Target, a PABS domain-containing protein from Verrucomicrobiota: MSTTASYSEQHMAELACSTLPAKPRILIGGLGFGFTLRRVLELSPPDAIVDVAELLPEIVAWNREFLQSVNGDLLDDPRVRIHVRDVAELIDRCGQDRYHAILLDVDNSPDPLVQQGNARLYNRGGITRTTAALHPKGRVVFWSANRDKHFAESLGRVFKQVECVGAKAYPQAKKITHTLFVADRD

Starting design, a 68-residue minibinder: SEADARDDLLEERDYVIQVRGFRRLVELALNSGSPAAMAEGRQLMRDLAEMFVRRNARRARRAERHAQ

Structure prediction before any mutation:
Amino acid sequence: MSTTASYSEQHMAELACSTLPAKPRILIGGLGFGFTLRRVLELSPPDAIVDVAELLPEIVAWNREFLQSVNGDLLDDPRVRIHVRDVAELIDRCGQDRYHAILLDVDNSPDPLVQQGNARLYNRGGITRTTAALHPKGRVVFWSANRDKHFAESLGRVFKQVECVGAKAYPQAKKITHTLFVADRD
Amino acid sequence: SEADARDDLLEERDYVIQVRGFRRLVELALNSGSPAAMAEGRQLMRDLAEMFVRRNARRARRAERHAQ
């Protein structure tokens, strides 16, 4: 860890942003505590555009209000565009402004309170719409609490290149706690 | 040192577990829509920010000792 960001957010960002072109467009689904965004900005050139979708306006306000001591003026970086909306809407409406990297760190739990908002991204339609939002050779990374073989197979029906990375919560951990699904568009 | 490396590992493990759990609780509190639950979510976010600050300060002091 080179900063205050947690290891899993840094790992996800490093996978998603490993081969960015000049002037990349990057989409982050979920602001959380800002650690994914912080790492993405560290890996991105100064002319990048980083769209962040956060459904809950309170999370954005609290990042500004409480997390400045941790992340600094992260949300004021000129590359950052904060959208208080469902990330699925940005994916559906990107048109020709496709993304070179998409990072989806959303819970795919069967919990009914979360399921309605997140299930769309992980189902067949969501995978197809995500592919349409990617540039050729663009990359999407999905965070998942589970090593879901069926989800990996669903990705494989749409993406030619899919990798399942068993990931640790921190570098020295002894067990895998989540899976990062990395899919590259042709 | 080995003791410092072990302390860093245990702290990071607890930190990651707490961060993921607290993020989930904050989201549930906000989705409930109740003023009391939103006040709890706000307080949890503040507590996490303070925990991050203390962790960073502790790591900075440890790094200074090892640089001497």
């Amino acid at each position: 860890m080179s900063t205050t960001a947690s290891y899993s957010e840094q790992h996800m960002a490093e996978l998603a942003c490993s081969t960015l072109p000049a002037k990349p467009r990057i989409l982050i689904g979920g602001l959380g505590f800002g650690f994914t965004l912080r790492r993405v900005l560290e890996l991105s050139p100064p002319d990048a555009i980083v769209d962040v979708a956060e459904l809950l306006p309170e999370i954005v306000a609290w990042n500004r209000e409480f997390l400045q001591s941790v992340n600094g003026d992260l949300l004021d970086d000129p590359r950052v565009r904060i959208h208080v909306r469902d990330v699925a809407e940005l994916i559906d409406r990107c048109g020709q402004d496709r993304y070179h990297a998409i990072l989806l760190d959303v819970d795919n739990s069967p919990d009914p309170l979360v399921q309605q908002g997140n299930a769309r991204l992980y189902n067949r339609g969501g995978i197809t719409r995500t592919t349409a939002a990617l540039h050729p050779k663009g990359r999407v990374v999905f965070w998942s609490a589970n090593r879901d073989k069926h989800f990996a197979e669903s990705l494989g029906r749409v993406f030619k290149q899919v990798e399942c990375v068993g990931a640790k919560a921190y570098p020295q951990a002894k067990k895998i706690t989540h899976t990062l699904f990395v899919a590259d568009r042709d | 040192s080995e003791a410092d490396a072990r302390d860093d590992l245990l702290e990071e493990r607890d930190y990651v577990i707490q961060v993921r759990g607290f993020r989930r609780l904050v989201e549930l509190a906000l989705n409930s829509g109740s003023p009391a639950a939103m006040a709890e979510g706000r307080q949890l976010m503040r507590d996490l920010a303070e925990m991050f600050v203390r962790r960073n300060a502790r790591r900075a002091r440890r790094a200074e000792r090892h640089a001497q």

The binder lays two helices across a site built mostly from target helices and loops. The target offers hydrophobic side chains, including Phe33, Leu56, Trp62, Phe66 and Tyr170, alongside acidic ones such as Glu9 and Glu58. All structures and outcomes here are computed predictions, so real binding may differ. Each trial changes the best binder so far, called the parent.

## Trial 1: Position 13

The first change is arginine 13 to glutamate, in the binder's first helix, where the arginine rests against the target's Tyr170. With this variant, the binder is predicted to bind about as before, so the parent stays. Glutamate only grazes Tyr170, but new contacts elsewhere, including a hydrogen bond from binder Tyr15 to target Glu9, may compensate.

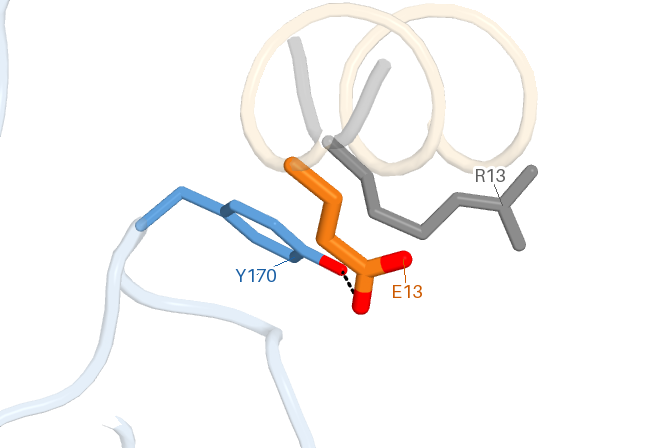
Arginine 13 to glutamate beside target Tyr170, with the old side chain gray, the new one orange and the target blue. In every panel, a dashed line is a polar contact in that particular model; the description keeps to bonds found in a majority of the models.

## Trial 2: Position 30

Leucine 30 to alanine shortens a first-helix side chain that contacts the target's Leu56, Glu58, Ile59 and Trp62. The predicted grip tightens greatly, and this variant becomes the parent. Alanine just brushes Leu56. Leucine probably crowds this spot, so more contact need not mean a better fit.

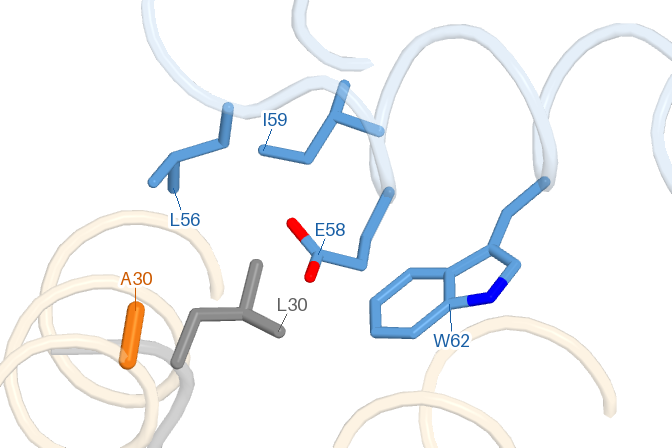
Leucine 30 to alanine, with target Leu56, Glu58, Ile59 and Trp62.

## Trial 3: Position 16

Valine 16 to isoleucine enlarges a first-helix residue touching the target's Ala169. Once isoleucine is in the sequence, expected affinity is about the same, and the parent stays. Isoleucine finds no lasting partner, suggesting that the Ala169 contact contributes little.

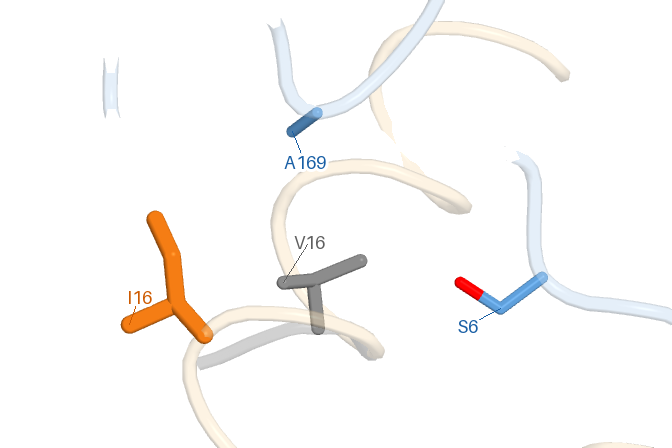
Valine 16 to isoleucine, with target Ser6 and Ala169.

## Trial 4: Positions 9 and 11

Leucine 9 to arginine comes with glutamate 11 to aspartate, both in the first helix. The leucine lies against the target's Tyr170 and Gln172, while the glutamate has no regular partner. Put simply, the modelled binder sticks much as before, and neither change is kept. Arginine retains the Tyr170 contact, perhaps through its hydrocarbon stem, and aspartate stays free.

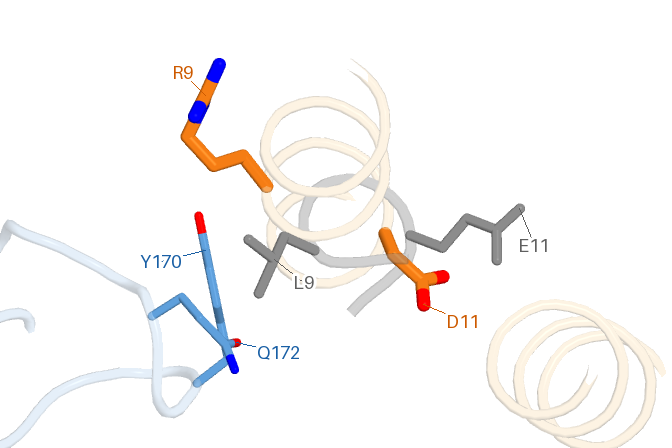
Leucine 9 to arginine and glutamate 11 to aspartate, with target Tyr170 and Gln172.

## Trial 5: Position 46

Arginine 46 to phenylalanine alters a second-helix residue lying against the target's Phe66. Judged against the parent, it confers diminished predicted binding and is dropped. The new ring still meets Phe66, but binder Tyr15 and Arg20 lose contact with target Ser6 and Ser8, so the cost may arise elsewhere in the interface.

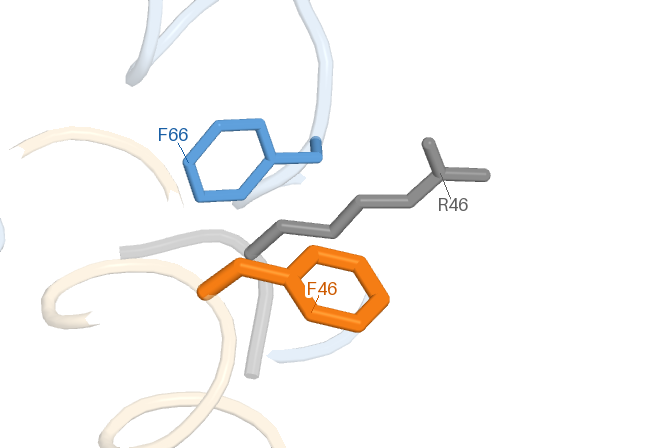
Arginine 46 to phenylalanine, with target Phe66.

## Trial 6: Positions 23 and 46

Arginine 23 to glycine is paired with arginine 46 to tryptophan. In the parent, Arg23 of the first helix forms a salt bridge with target Glu54, and Arg46 touches target Phe66. With both changes, the binder is predicted to bind far more loosely, so the parent stays. No reliable bound arrangement emerges. Glycine may destabilize the helix, or tryptophan may fit poorly, but this trial cannot separate them.

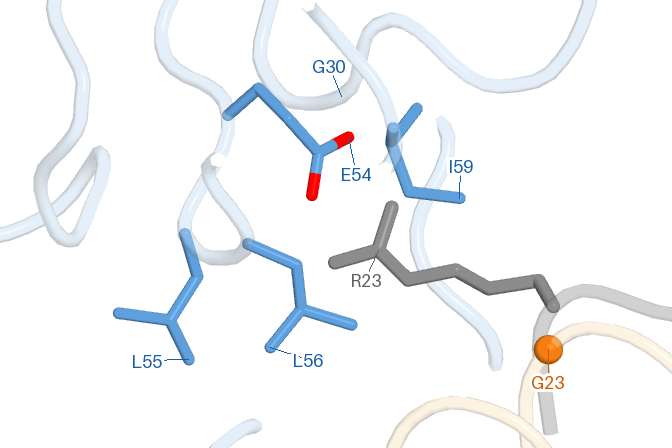
Arginine 23 to glycine, with target Glu54, Leu55, Leu56 and Ile59.

## Trial 7: Positions 9 and 20

Leucine 9 to valine accompanies arginine 20 to lysine in the first helix. The leucine contacts target Tyr170 and Gln172. The arginine hydrogen-bonds to target Ser8, forms a salt bridge with Asp105 and leans on Trp143. The computed grip hardly changes, and the parent stays. Neither new residue holds a contact, so the old ones may be dispensable, or offset by a new hydrogen bond from binder Arg24 to target Ser109.

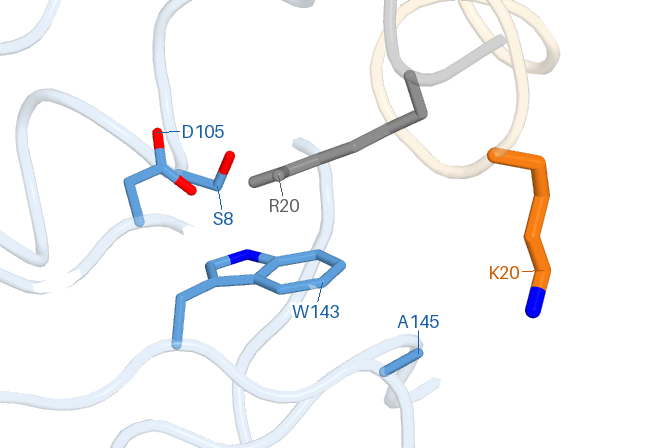
Arginine 20 to lysine, with target Ser8, Asp105 and Trp143.

## Trial 8: Position 24

Arginine 24 to lysine affects a first-helix residue that skims the target's Leu113 and Val114. With lysine in place, predicted affinity is essentially unchanged, and the parent stays. Lysine lightly touches target Asp107 and Asp111 instead, consistent with a peripheral role.

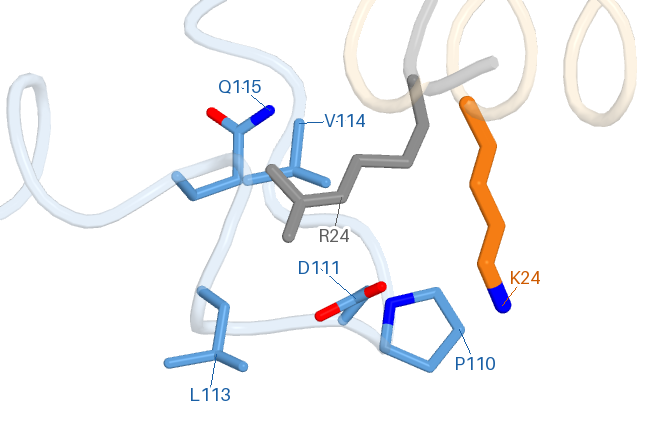
Arginine 24 to lysine, with target Asp111, Leu113 and Val114.

## Trial 9: Position 31

Asparagine 31 to glutamine lengthens a binder loop residue with no persistent target contact. In short, the binder is expected to stick about as before, so the change is dropped. Glutamine also finds no partner, which probably explains the result.

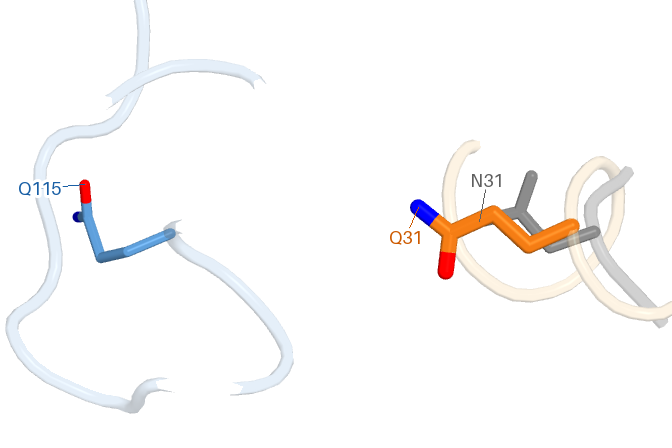
Asparagine 31 to glutamine, with target Gln115.

## Trial 10: Tryptophan at 45

Methionine 45 to tryptophan enlarges a second-helix residue nestled among the target's Phe33, Trp62 and Leu67. Relative to the parent, predicted binding is diminished, and methionine stays. Tryptophan reaches target Gly32, Phe33, Ile59, Trp62 and Phe66, but binder Phe22 loses its contact with Phe33. The rigid ring may disturb neighboring packing.

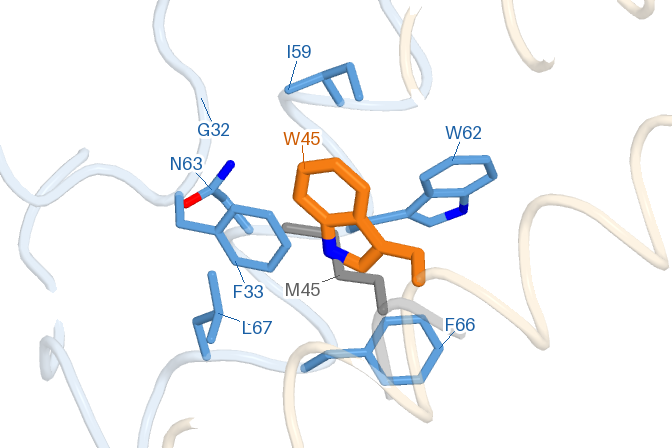
Methionine 45 to tryptophan, with target Phe33, Ile59, Trp62, Phe66 and Leu67.

## Trial 11: Asparagine at 45

Methionine 45 to asparagine puts a short amide into the same hydrophobic cluster. This variant is predicted to bind far more loosely and is discarded. It cannot be placed reliably on the target. A plausible reason is that burying an amide strips away water without supplying replacement hydrogen bonds.

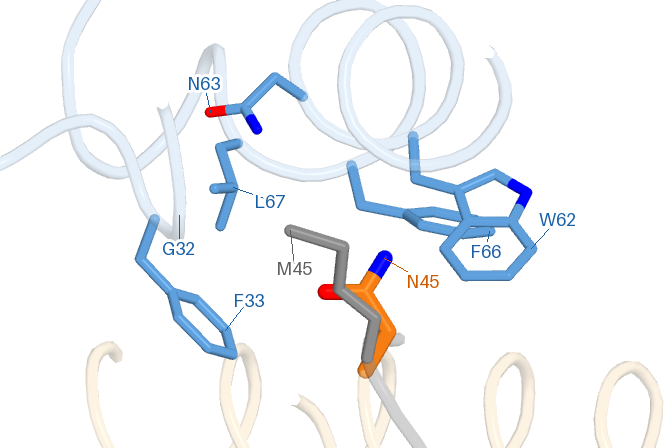
Methionine 45 to asparagine, overlaid on the parent's pose, with target Phe33, Trp62 and Leu67.

## Trial 12: Lysine at 45

Methionine 45 to lysine brings a long, charged chain to target Phe33, Trp62 and Leu67. The modelled grip loosens sharply, and the parent stays. The bound position is again uncertain. Lysine resembles methionine in flexibility, so burying its charge is the likely cost.

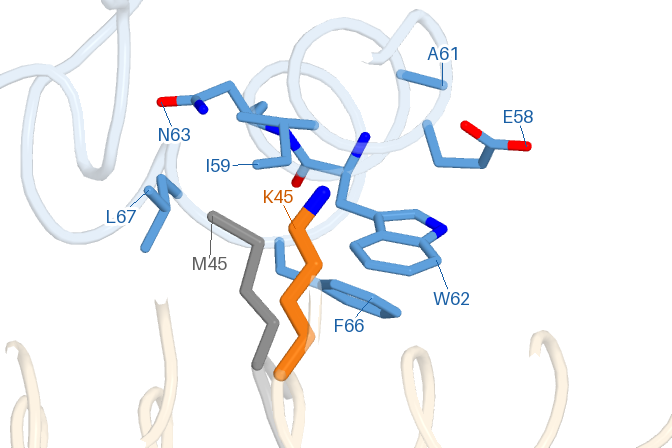
Methionine 45 to lysine, overlaid on the parent's pose, with target Trp62, Phe66 and Leu67.

## Trial 13: Position 52

Phenylalanine 52 to isoleucine removes a second-helix ring touching the target's Phe33, Phe35 and Val70. Once the change is made, expected affinity is about the same, and the parent stays. Isoleucine keeps only Val70, but the binder shifts and its Glu12 and Val16 meet target Thr4, possibly offsetting the loss.

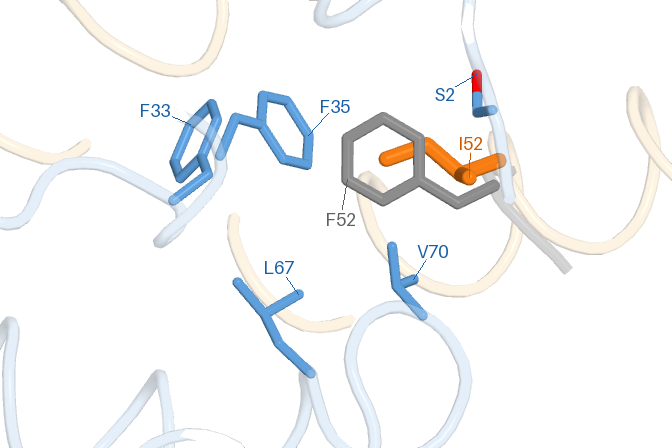
Phenylalanine 52 to isoleucine, with target Phe33, Phe35 and Val70.

## Trial 14: Position 49

Alanine 49 to methionine extends a second-helix residue that sits against the target's Phe66. Put simply, the binder is predicted to stick far less tightly, so alanine stays. No dependable picture of the complex results, but there may be room here for little more than a methyl group.

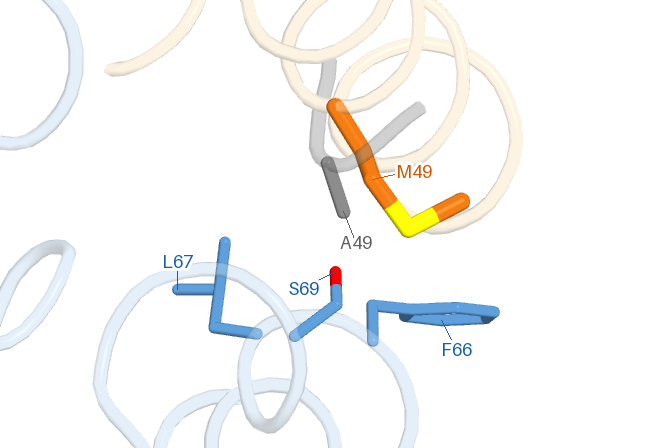
Alanine 49 to methionine, with target Phe66, Leu67 and Ser69.

## Trial 15: Serine at 45

Methionine 45 to serine shortens the side chain contacting target Phe33, Trp62 and Leu67. Judged against the parent, it confers greatly diminished computed binding and is dropped. Serine touches target Trp62 and Phe66 but misses Phe33 and Leu67, probably leaving the hydrophobic patch underfilled.

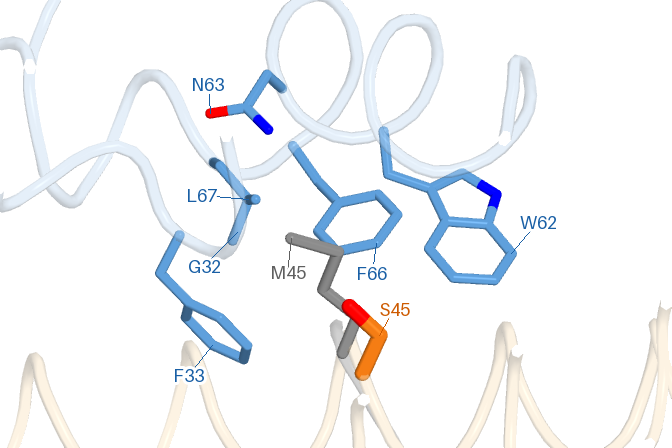
Methionine 45 to serine, with target Phe33, Trp62, Phe66 and Leu67.

## Trial 16: Positions 23 and 34

Arginine 23 to glutamate comes with serine 34 to asparagine. The arginine pairs with target Glu54, while the serine, in the binder's loop, has no regular partner. With both changes, the binder is predicted to bind more tightly, and it becomes the parent. Neither new residue holds a target contact, so the contacts do not explain the gain, and neither change can be credited alone.

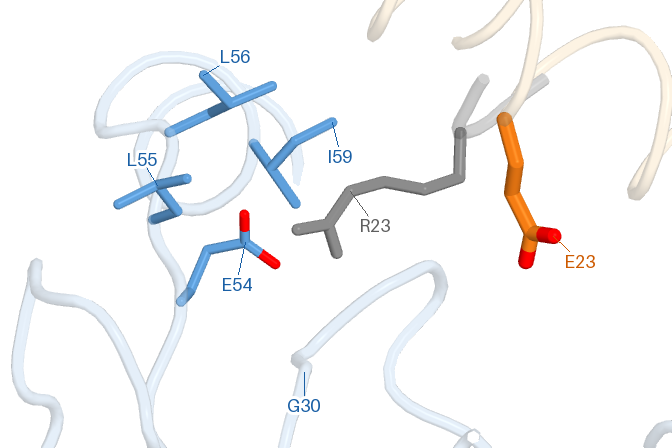
Arginine 23 to glutamate, with target Glu54, Leu55, Leu56 and Ile59.

## Trial 17: Position 30 again

Alanine 30 to leucine restores the starting residue where alanine now rests on target Leu56. The predicted grip loosens greatly, and alanine stays. Leucine again meets target Leu56, Glu58, Ile59 and Trp62, while binder Met38 loses Glu58. This supports the crowding inferred in trial 2.

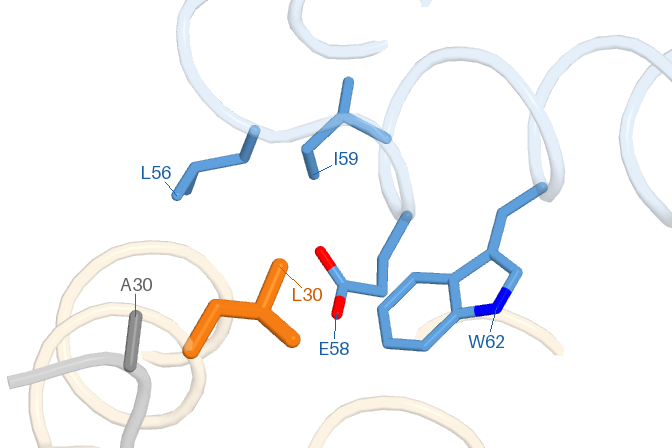
Alanine 30 to leucine, with target Leu56, Glu58, Ile59 and Trp62.

## Trial 18: Position 32

Serine 32 to arginine replaces a binder loop residue with no lasting target contact. Once arginine is in the sequence, predicted affinity is much higher, and the change is kept. Arginine lies along target Glu58 and forms a salt bridge with it. The binder also shifts, bringing its Glu11 and Tyr15 onto target Tyr170 as its Arg13 lets go. Both the charge pairing and the new seating may contribute.

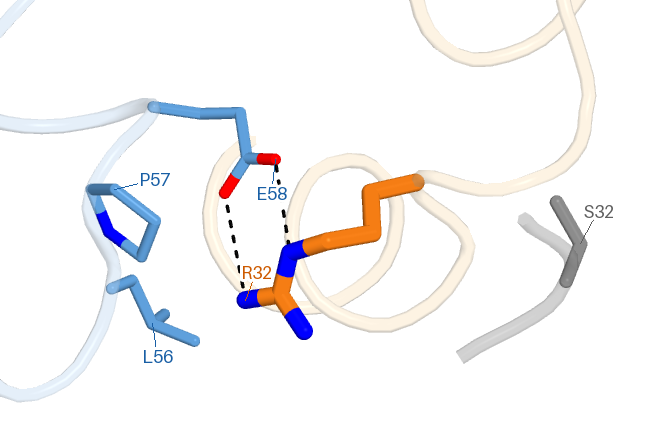
Serine 32 to arginine, with the old binder overlaid on the new pose beside target Leu56, Pro57 and Glu58.

## The resulting design

The best design combines arginine 23 to glutamate, leucine 30 to alanine, serine 32 to arginine and serine 34 to asparagine. It is predicted to bind far better than the start, with a confidently modelled interface.

Final sequence: SEADARDDLLEERDYVIQVRGFERLVELAANRGNPAAMAEGRQLMRDLAEMFVRRNARRARRAERHAQ

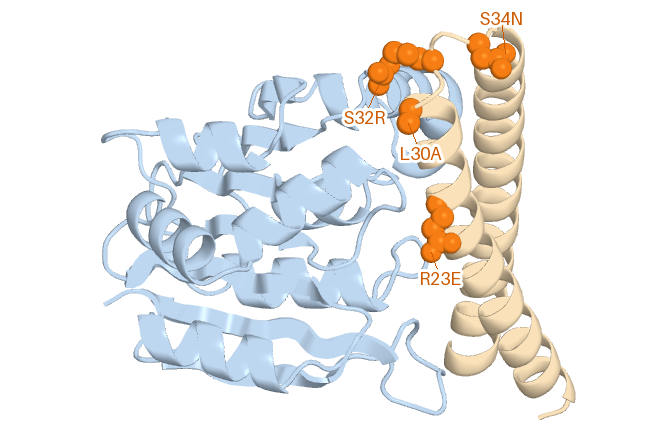
The final complex, with the target pale blue, the binder pale orange and the changed side chains as orange spheres.

## What this target wants

The predictions favor hydrophobic coverage of the target's Phe33, Trp62 and Phe66, supplied largely by binder Phe22, Leu25, Met45, Leu48 and Phe52. Position 45 does best with flexible, nonpolar methionine: tryptophan fares worse, and the polar or charged replacements far worse. Position 52 tolerates isoleucine.

Nearby, the predictions favor small alanines at binder positions 30 and 49, arginine over phenylalanine at 46, and an arginine at 32 that can reach target Glu58. Binder Glu23 and Asn34 are favored as a pair, while the changes tried at 9, 11, 13, 16, 20, 24 and 31 make little difference. The main things to avoid are polarity at 45 and added bulk at 30, 45 or 49, even when that bulk creates more contacts.